Student: A tyrosine on a loop of the target is surrounded by binder residues. The target is a lipocalin-like domain-containing protein from a Marinimicrobia bacterium, and the design is a 78-residue minibinder.

Target: MKKLLLFFVLGLLACQKEDDEDLSPFVGTWTVTEKGIYQAADCSGEIDDIEWRGMKGKGVTITLEINKDGTGTETITGPEPSVTTFLWYDVGITFCFGDNCSAYTMANNQQSFSVDRTVDPYCIDENYEVTGHESKRACELASTGNQWFPKECHKTKYKRKND

Starting design: DIAAILARVPERVRERVRAALERIRRETGSDRVNVRVLGPSADRPGRPPDDLYVRYLVYALDPDGEPISVTTVEVRVR

Computed backbone of the complex, before any changes:
Amino acid sequence: MKKLLLFFVLGLLACQKEDDEDLSPFVGTWTVTEKGIYQAADCSGEIDDIEWRGMKGKGVTITLEINKDGTGTETITGPEPSVTTFLWYDVGITFCFGDNCSAYTMANNQQSFSVDRTVDPYCIDENYEVTGHESKRACELASTGNQWFPKECHKTKYKRKND
Amino acid sequence: DIAAILARVPERVRERVRAALERIRRETGSDRVNVRVLGPSADRPGRPPDDLYVRYLVYALDPDGEPISVTTVEVRVR
């Protein structure tokens, strides 16, 4: 039995993940330029960006470093800085941060992209626990202390950080 | 009116929101203070989808309707 050959094959598969010939357009460094909530849950209408404008007013920046090996890093600057690592990939019109996948639009000769992410509706009780009610009516009829959060669509737009 | 704003806020977070509203009004001098509730969000890369917070944006506007201060009161969803 050739167990050593199986070990070499597994090692080669890990090395082959670095394929320069098929470099994704997402590889590079990106800065958030727009962030907000669509007027409509179908990702249409104007964007409400009051939260993002407040973050920018406090000096917050958000940067993605997306690497060809399928890894990435989100860096947030400002009063509460953070660095978070993630895995990523893209398939067709979809961009994924690990298991969180969103439709994307690449634009401006690959100098910007945006993602639209839908957020599920929630019914939350007065103790901030998910109740499982799946409509506003059911949520609010079950208790006056319940809070209904409708489905939303969120936009984030990234601009490539130039060299 | 802060009392009218707080009537729209759940009791559990009301005192935290009151303190934020009073602080932002004092710091900005603006009478145009308000609160908005934003639902749970999981739009951060690398965060699990069940790491959710309800966010209460406490803000003040200038006379032109532009935000001159925004802060957030958060409550973890479980």
């Amino acid at each position: 039995m050739k167990k050593l050959l199986l070990f070499f094959v597994l090692g080669l598969l890990a090395c082959q993940k670095e394929d320069d010939e098929d470099l994704s357009p997402f590889v590079g460094t990106w800065t958030v330029t727009e962030k907000g909530i669509y007027q409509a849950a179908d990702c249409s209408g104007e964007i409400d960006d009051i939260e993002w404008r407040g973050m920018k007013g406090k000096g917050v920046t958000i940067t993605l470093e997306i690497n060809k090996d399928g890894t990435g890093t989100e860096t947030i600057t400002g009063p509460e800085p953070s660095v978070t690592t993630f895995l990523w990939y893209d398939v067709g019109i979809t961009f994924c941060f690990g298991d969180n996948c969103s439709a994307y639009t690449m634009a401006n000769n690959q100098q910007s992209f945006s993602v639209d992410r839908t957020v599920d509706p929630y019914c939350i009780d007065e103790n901030y626990e998910v109740t499982g009610h799946e409509s506003k009516r059911a949520c609010e009829l079950a208790s006056t202390g319940n809070q209904w959060f409708p489905k939303e669509c969120h936009k984030t737009k990234y601009k490539r950080k130039n060299d | 009116d802060i009392a009218a704003i707080l009537a729209r806020v759940p009791e559990r977070v009301r005192e935290r929101v009151r303190a934020a509203l009073e602080r932002i009004r004092r710091e900005t001098g603006s009478d145009r203070v308000n609160v908005r509730v934003l639902g749970p969000s999981a739009d951060r890369p690398g965060r699990p989808p069940d790491d959710l917070y309800v966010r209460y944006l406490v803000y003040a506007l200038d006379p032109d309707g532009e935000p001159i201060s925004v802060t957030t009161v958060e409550v973890r969803v479980r």

How do they fit together?

Tutor: Every structure and binding effect here is computed, not measured. That tyrosine is target Tyr128, met by binder Arg12, Val13, Val54, Tyr56 and Val75. Elsewhere, the binder's strands lie against a target helix bearing Ile50 and Glu51, and a binder loop reaches target Tyr122 and Phe149. Each round mutates the working design, meaning the best binder so far.

Student: What does A42P do in that binder loop?

Tutor: Ala42 only grazes target Arg117. The mutant is a comparable predicted binder, so alanine stays. Proline rests against target Arg117, Val119 and His154, but the added contact brings no evident benefit.

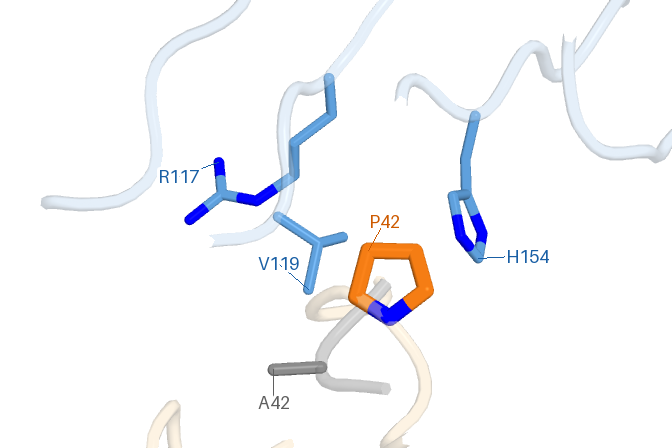
A42P beside target Arg117, Val119 and His154, with the old side chain gray, the new one orange and target residues blue. Here and below, any dashes link polar atoms that lie close in one sampled model; the description keeps to bonds found in a majority of the models.

Student: And V13W, in the binder's second helix?

Tutor: Val13 sits against target Tyr128. Tryptophan makes a far poorer predicted binder and is dropped. The complex cannot be modelled with confidence, so I can only infer that the large ring does not fit where valine does.

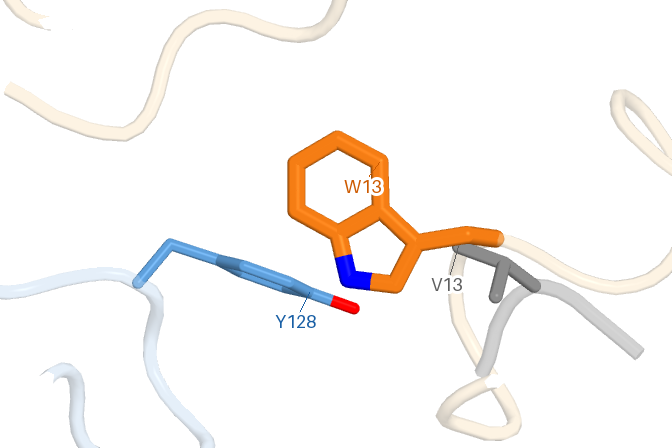
V13W beside target Tyr128.

Student: What about L38R, on the first strand?

Tutor: Leu38 touches target Ile37 and Glu51. This mutant is a better predicted binder and becomes the working design. Arg38 forms a salt bridge with target Asp48, while the backbone of binder Tyr53 gains a hydrogen bond to target Tyr122. A polar side chain probably suits these acidic surroundings better than leucine.

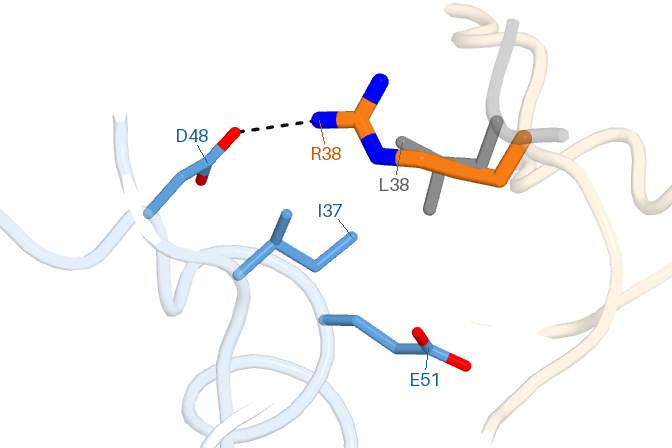
L38R with target Ile37, Asp48 and Glu51.

Student: How does D1S/R38L compare?

Tutor: Binder Asp1 has no lasting contact with the target, and Arg38 pairs with target Asp48. The result is a poorer predicted binder, so neither mutation stays. Ser1 also finds no steady partner, while Leu38 touches target Ile37 without the salt bridge. Since the previous round isolates position 38, leucine's return is the likely cause.

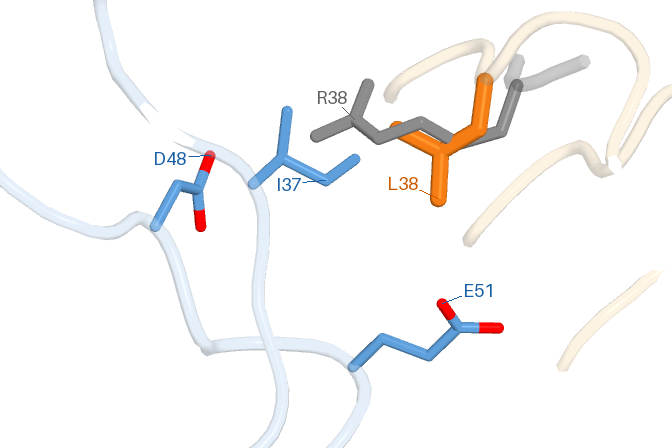
R38L with target Ile37, Asp48 and Glu51.

Student: What happens with L57V/V70L, on the second and third strands?

Tutor: Both original residues touch target Glu51, and Val70 also meets target Gly54 and Met55. The pair gives neither a better nor a poorer predicted binder and is set aside. Both replacements still reach Glu51. Leu70 loses Met55 but keeps the backbone hydrogen bond to target Lys58, so modest changes in size seem tolerated together.

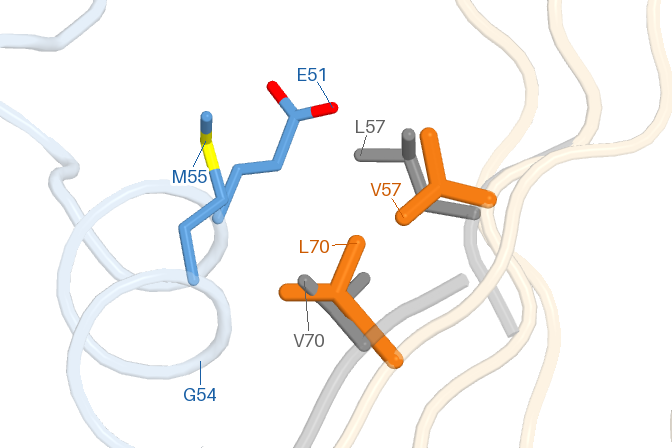
L57V/V70L near target Glu51, Gly54 and Met55.

Student: And L52M/R78P?

Tutor: Binder Leu52 leans on target Tyr122. Arg78, ending the binder, makes backbone hydrogen bonds with target Tyr128 and Val130 and a salt bridge with Glu129. This variant is a poorer predicted binder and is discarded. Met52 still meets Tyr122, but Pro78 only brushes Tyr128. Proline lacks a backbone NH and restricts the chain, which may explain the loss, though the two mutations are not separated.

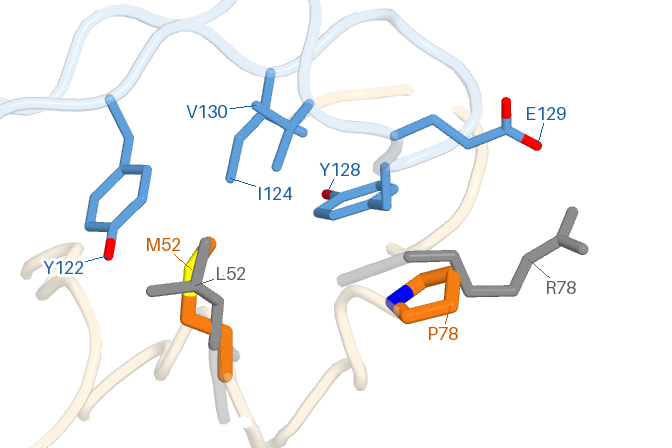
L52M/R78P with target Tyr122, Tyr128, Glu129 and Val130.

Student: What does L52Y do alone?

Tutor: Replacing that loop leucine beside target Tyr122 gives a similar predicted binder, so leucine remains. Tyr52 keeps the contact, while binder Tyr56 loses its packing against target Tyr128. An aromatic ring apparently offers no net advantage.

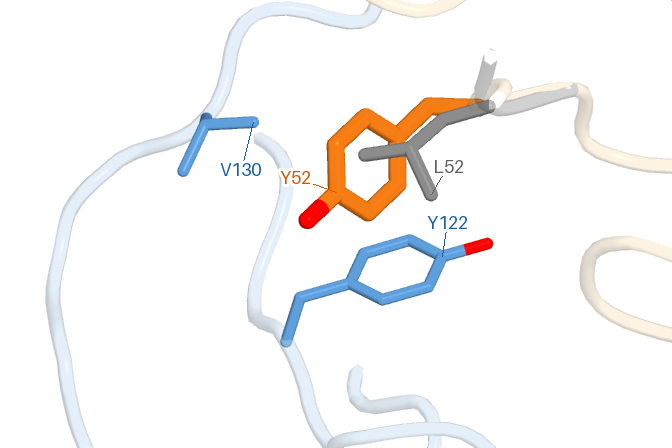
L52Y near target Tyr122 and Val130.

Student: What about D43E, in the loop after the first strand?

Tutor: Asp43 has a salt bridge with target Lys35. With glutamate the design is a better predicted binder, and the mutation is carried forward. Glu43 keeps the bridge and also touches and hydrogen-bonds to target His154, plausibly because it reaches one carbon farther. Nearby, binder Pro40 gains contact with target Ile124 and Phe149.

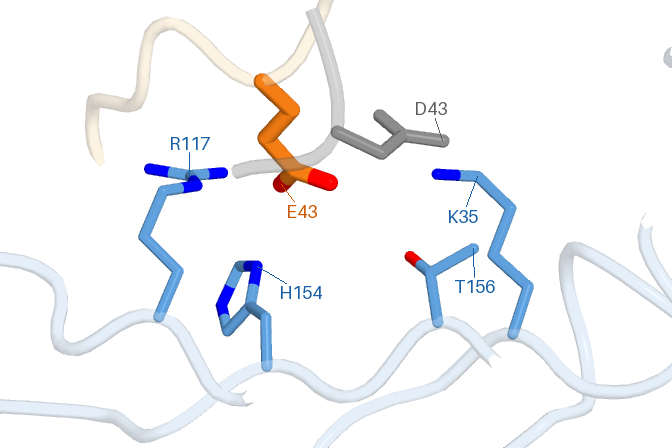
D43E with target Lys35, Arg117, His154 and Thr156.

Student: How does P40S/S69D fare?

Tutor: Pro40 nestles among target Tyr122, Ile124 and Phe149, while Ser69, on the binder's third strand, skims target Gly54 and Lys58. Together the mutations make a far poorer predicted binder and are rejected. Ser40 trades that packing for a backbone hydrogen bond to Tyr122. Asp69 gains a salt bridge with Lys58, but binder Ile68 loses its backbone bond to that lysine. Lost hydrophobic packing is a plausible cause, although either mutation could contribute.

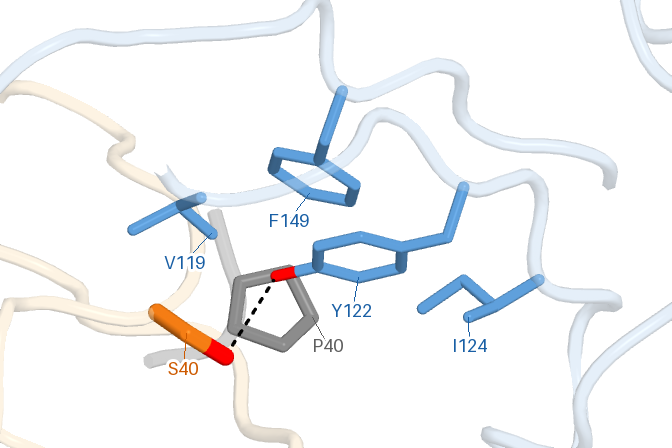
P40S among target Val119, Tyr122, Ile124 and Phe149.

Student: And P40V/A42L?

Tutor: Pro40 starts in the same cluster, with Ala42 lightly touching target Asn100 and Arg117. As a predicted binder, this variant is level with the working design, which stands. Val40 lies against target Val119 and Tyr122, with a backbone hydrogen bond to the latter. Leu42 reaches target Lys35, Gly36, Ile37 and His154. Valine may preserve enough nonpolar contact, or leucine may offset a loss.

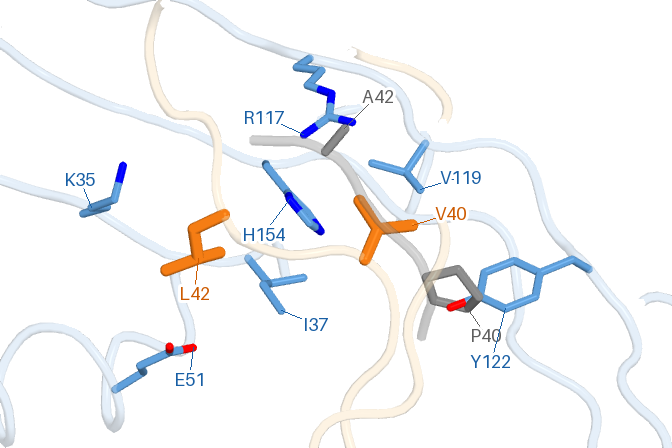
P40V/A42L with target Lys35, Ile37, Val119, Tyr122 and His154.

Student: What comes of R47D/Y59F?

Tutor: Binder Arg47, in the loop, has a backbone hydrogen bond to target Asn100, and Tyr59, on the second strand, touches target Ile50. A better predicted binder results, and both mutations join the working design. Asp47 keeps the backbone bond, and Phe59 meets target Glu51 as well as Ile50. Removing the hydroxyl may help the ring settle on the target helix, but the charge reversal could matter too.

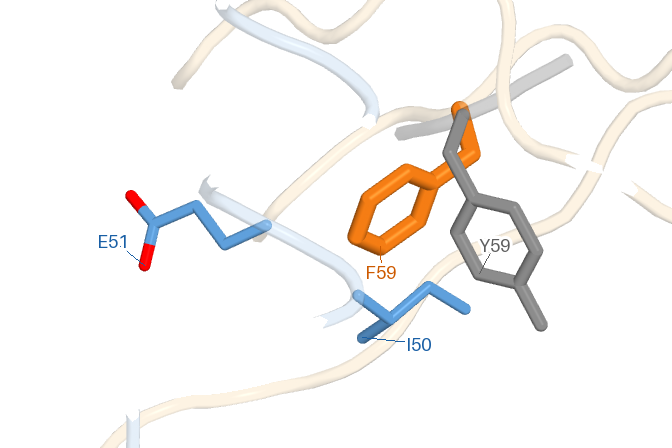
Y59F beside target Ile50 and Glu51.

Student: What does R38N do now?

Tutor: At this stage Arg38 rests on target Ile37 and no longer shows its salt bridge. Asparagine gives an equivalent predicted binder, and arginine is retained. Asn38 makes only glancing contact with target Ile37, Glu51 and Phe149. This suggests that polarity may matter more here than a particular charge pair.

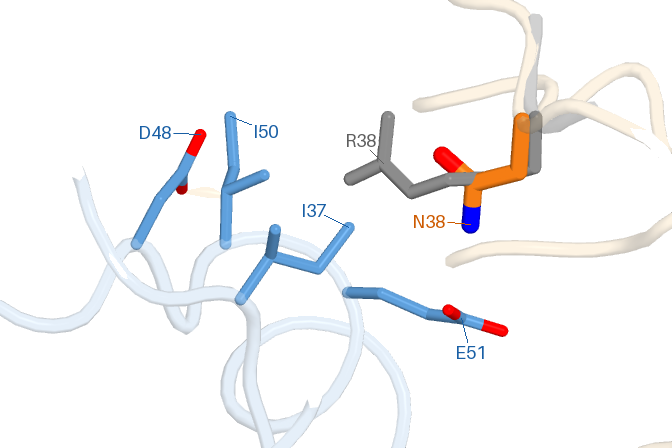
R38N near target Ile37, Asp48, Ile50 and Glu51.

Student: And R78N?

Tutor: Arg78 pairs its backbone with those of target Tyr128 and Val130. The mutant is much the same as a predicted binder and is not adopted. Asn78 preserves that pairing, which proline loses, so the backbone seems to count for more than the side chain.

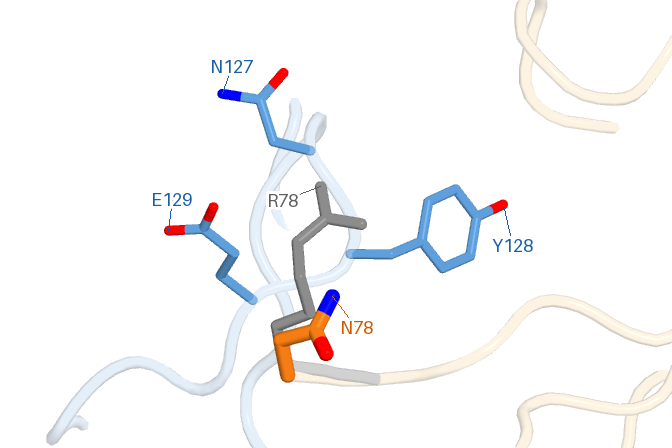
R78N beside target Asn127, Tyr128 and Glu129.

Student: What about V75L, on the third strand?

Tutor: Val75 lies against target Tyr128. Leucine makes an equally good predicted binder, leaving the working design unchanged. It touches the same ring, so there appears to be room for an extra carbon but no reward.

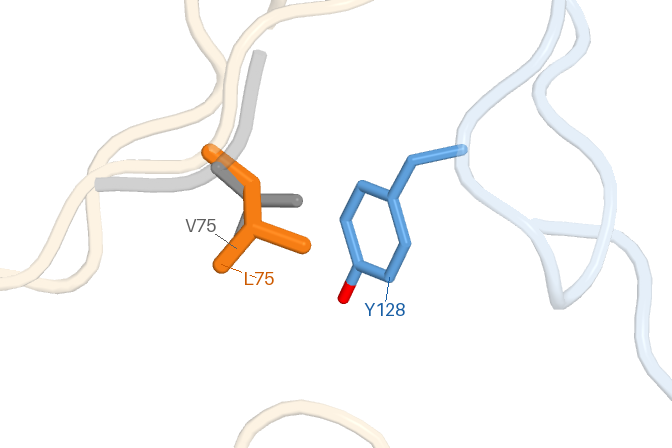
V75L beside target Tyr128.

Student: How does R36Y, on the first strand, turn out?

Tutor: Arg36 forms a salt bridge with target Asp48 and touches target Ile50. The variant is a comparable predicted binder, so arginine stays. Tyr36 keeps only the Ile50 contact, while binder Arg55 forms a salt bridge with target Glu51, which may compensate.

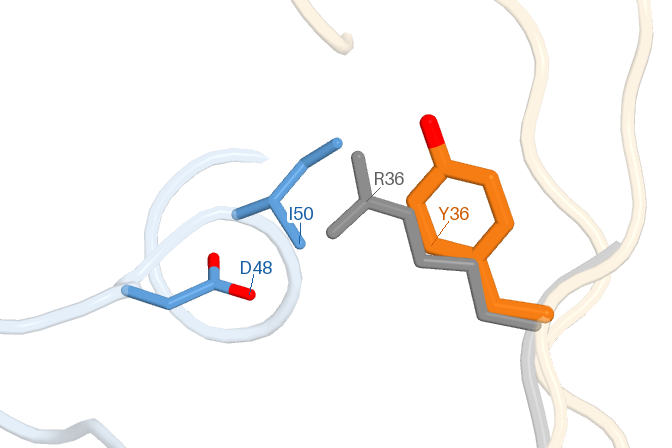
R36Y with target Asp48 and Ile50.

Student: And P67A, just before the third strand?

Tutor: Pro67 fits against Ile50, Arg53 and Gly54 on the target helix. Alanine yields a poorer predicted binder, and proline is kept. Ala67 reaches only Arg53. The ring probably supplies both contact surface and loop rigidity.

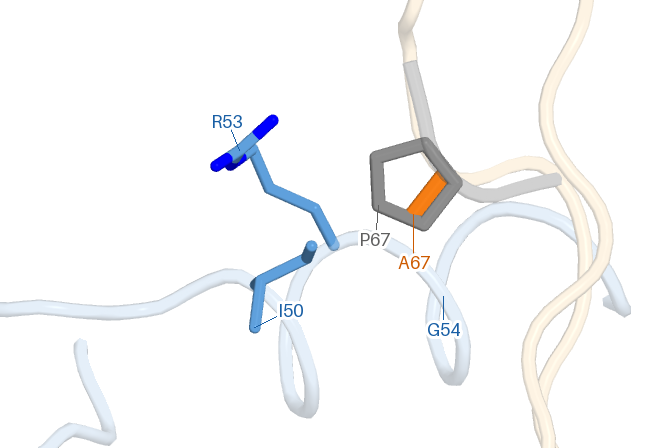
P67A against target Ile50, Arg53 and Gly54.

Student: What does D47Q change?

Tutor: Asp47 holds target Asn100 through a backbone hydrogen bond. With glutamine the design is no better or poorer as a predicted binder, so aspartate remains. Gln47 makes the same bond, as arginine does, suggesting that negative charge is not required here.

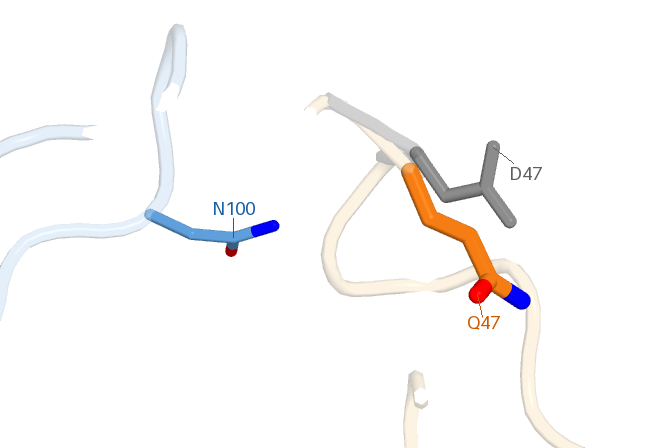
D47Q beside target Asn100.

Student: And L57N/T71E?

Tutor: Leu57 contacts target Glu51, and Thr71, on the binder's third strand, just brushes target Lys58. The pair makes a similar predicted binder and is not kept. Asn57 touches Glu51 and adds a hydrogen bond to it, while Glu71 finds no lasting partner. The new bond may merely replace one made with water.

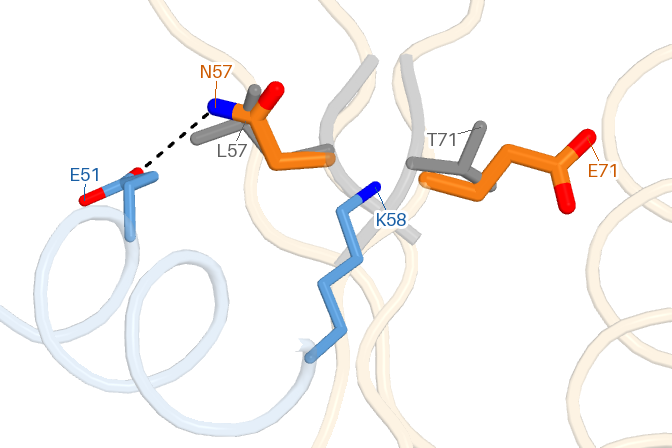
L57N/T71E near target Glu51 and Lys58.

Student: Which design comes out best overall?

Tutor: The one carrying L38R/D43E/R47D/Y59F. It is a far better predicted binder than the starting design, and its interface is modelled with confidence.

Final design: DIAAILARVPERVRERVRAALERIRRETGSDRVNVRVRGPSAERPGDPPDDLYVRYLVFALDPDGEPISVTTVEVRVR

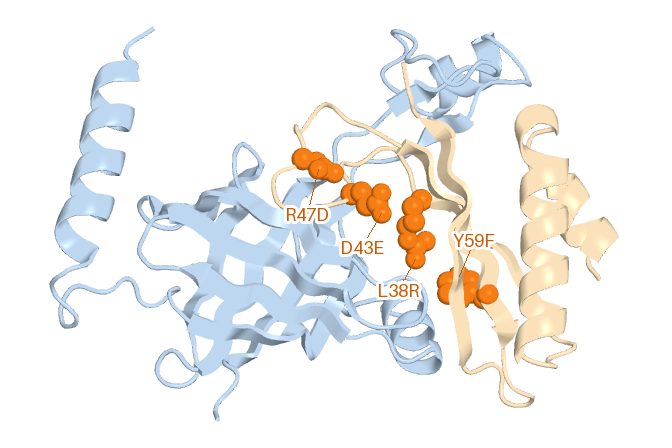
The whole final complex, with the target pale blue, the binder pale orange and the side chains that differ from the start as orange spheres.

Student: So what does this target want from a binder?

Tutor: The predictions favor compact nonpolar side chains around target Tyr128: valine at binder positions 13 and 54, and valine or leucine at 75. Binder Tyr56 hydrogen-bonds to target Tyr128 and Gln147, though its role, like that of Val54, rests on modelled contacts alone. Binder position 78 appears to need a backbone able to pair with the target loop.

Along the target helix, they favor binder Pro67 and Phe59, the latter tested only together with R47D. Against target Tyr122, Ile124 and Phe149, they favor a nonpolar residue such as proline at binder position 40. Among polar positions, binder 38 does better with arginine than leucine, with asparagine matching arginine, and binder 43 prefers glutamate, long enough to reach target Lys35 and potentially His154.

They argue against tryptophan at binder position 13, alanine at 67, and the pairs L52M/R78P and P40S/S69D. Preserving close packing and backbone pairing looks like the priority, since an added salt bridge or hydrogen bond does not by itself ensure a better predicted binder.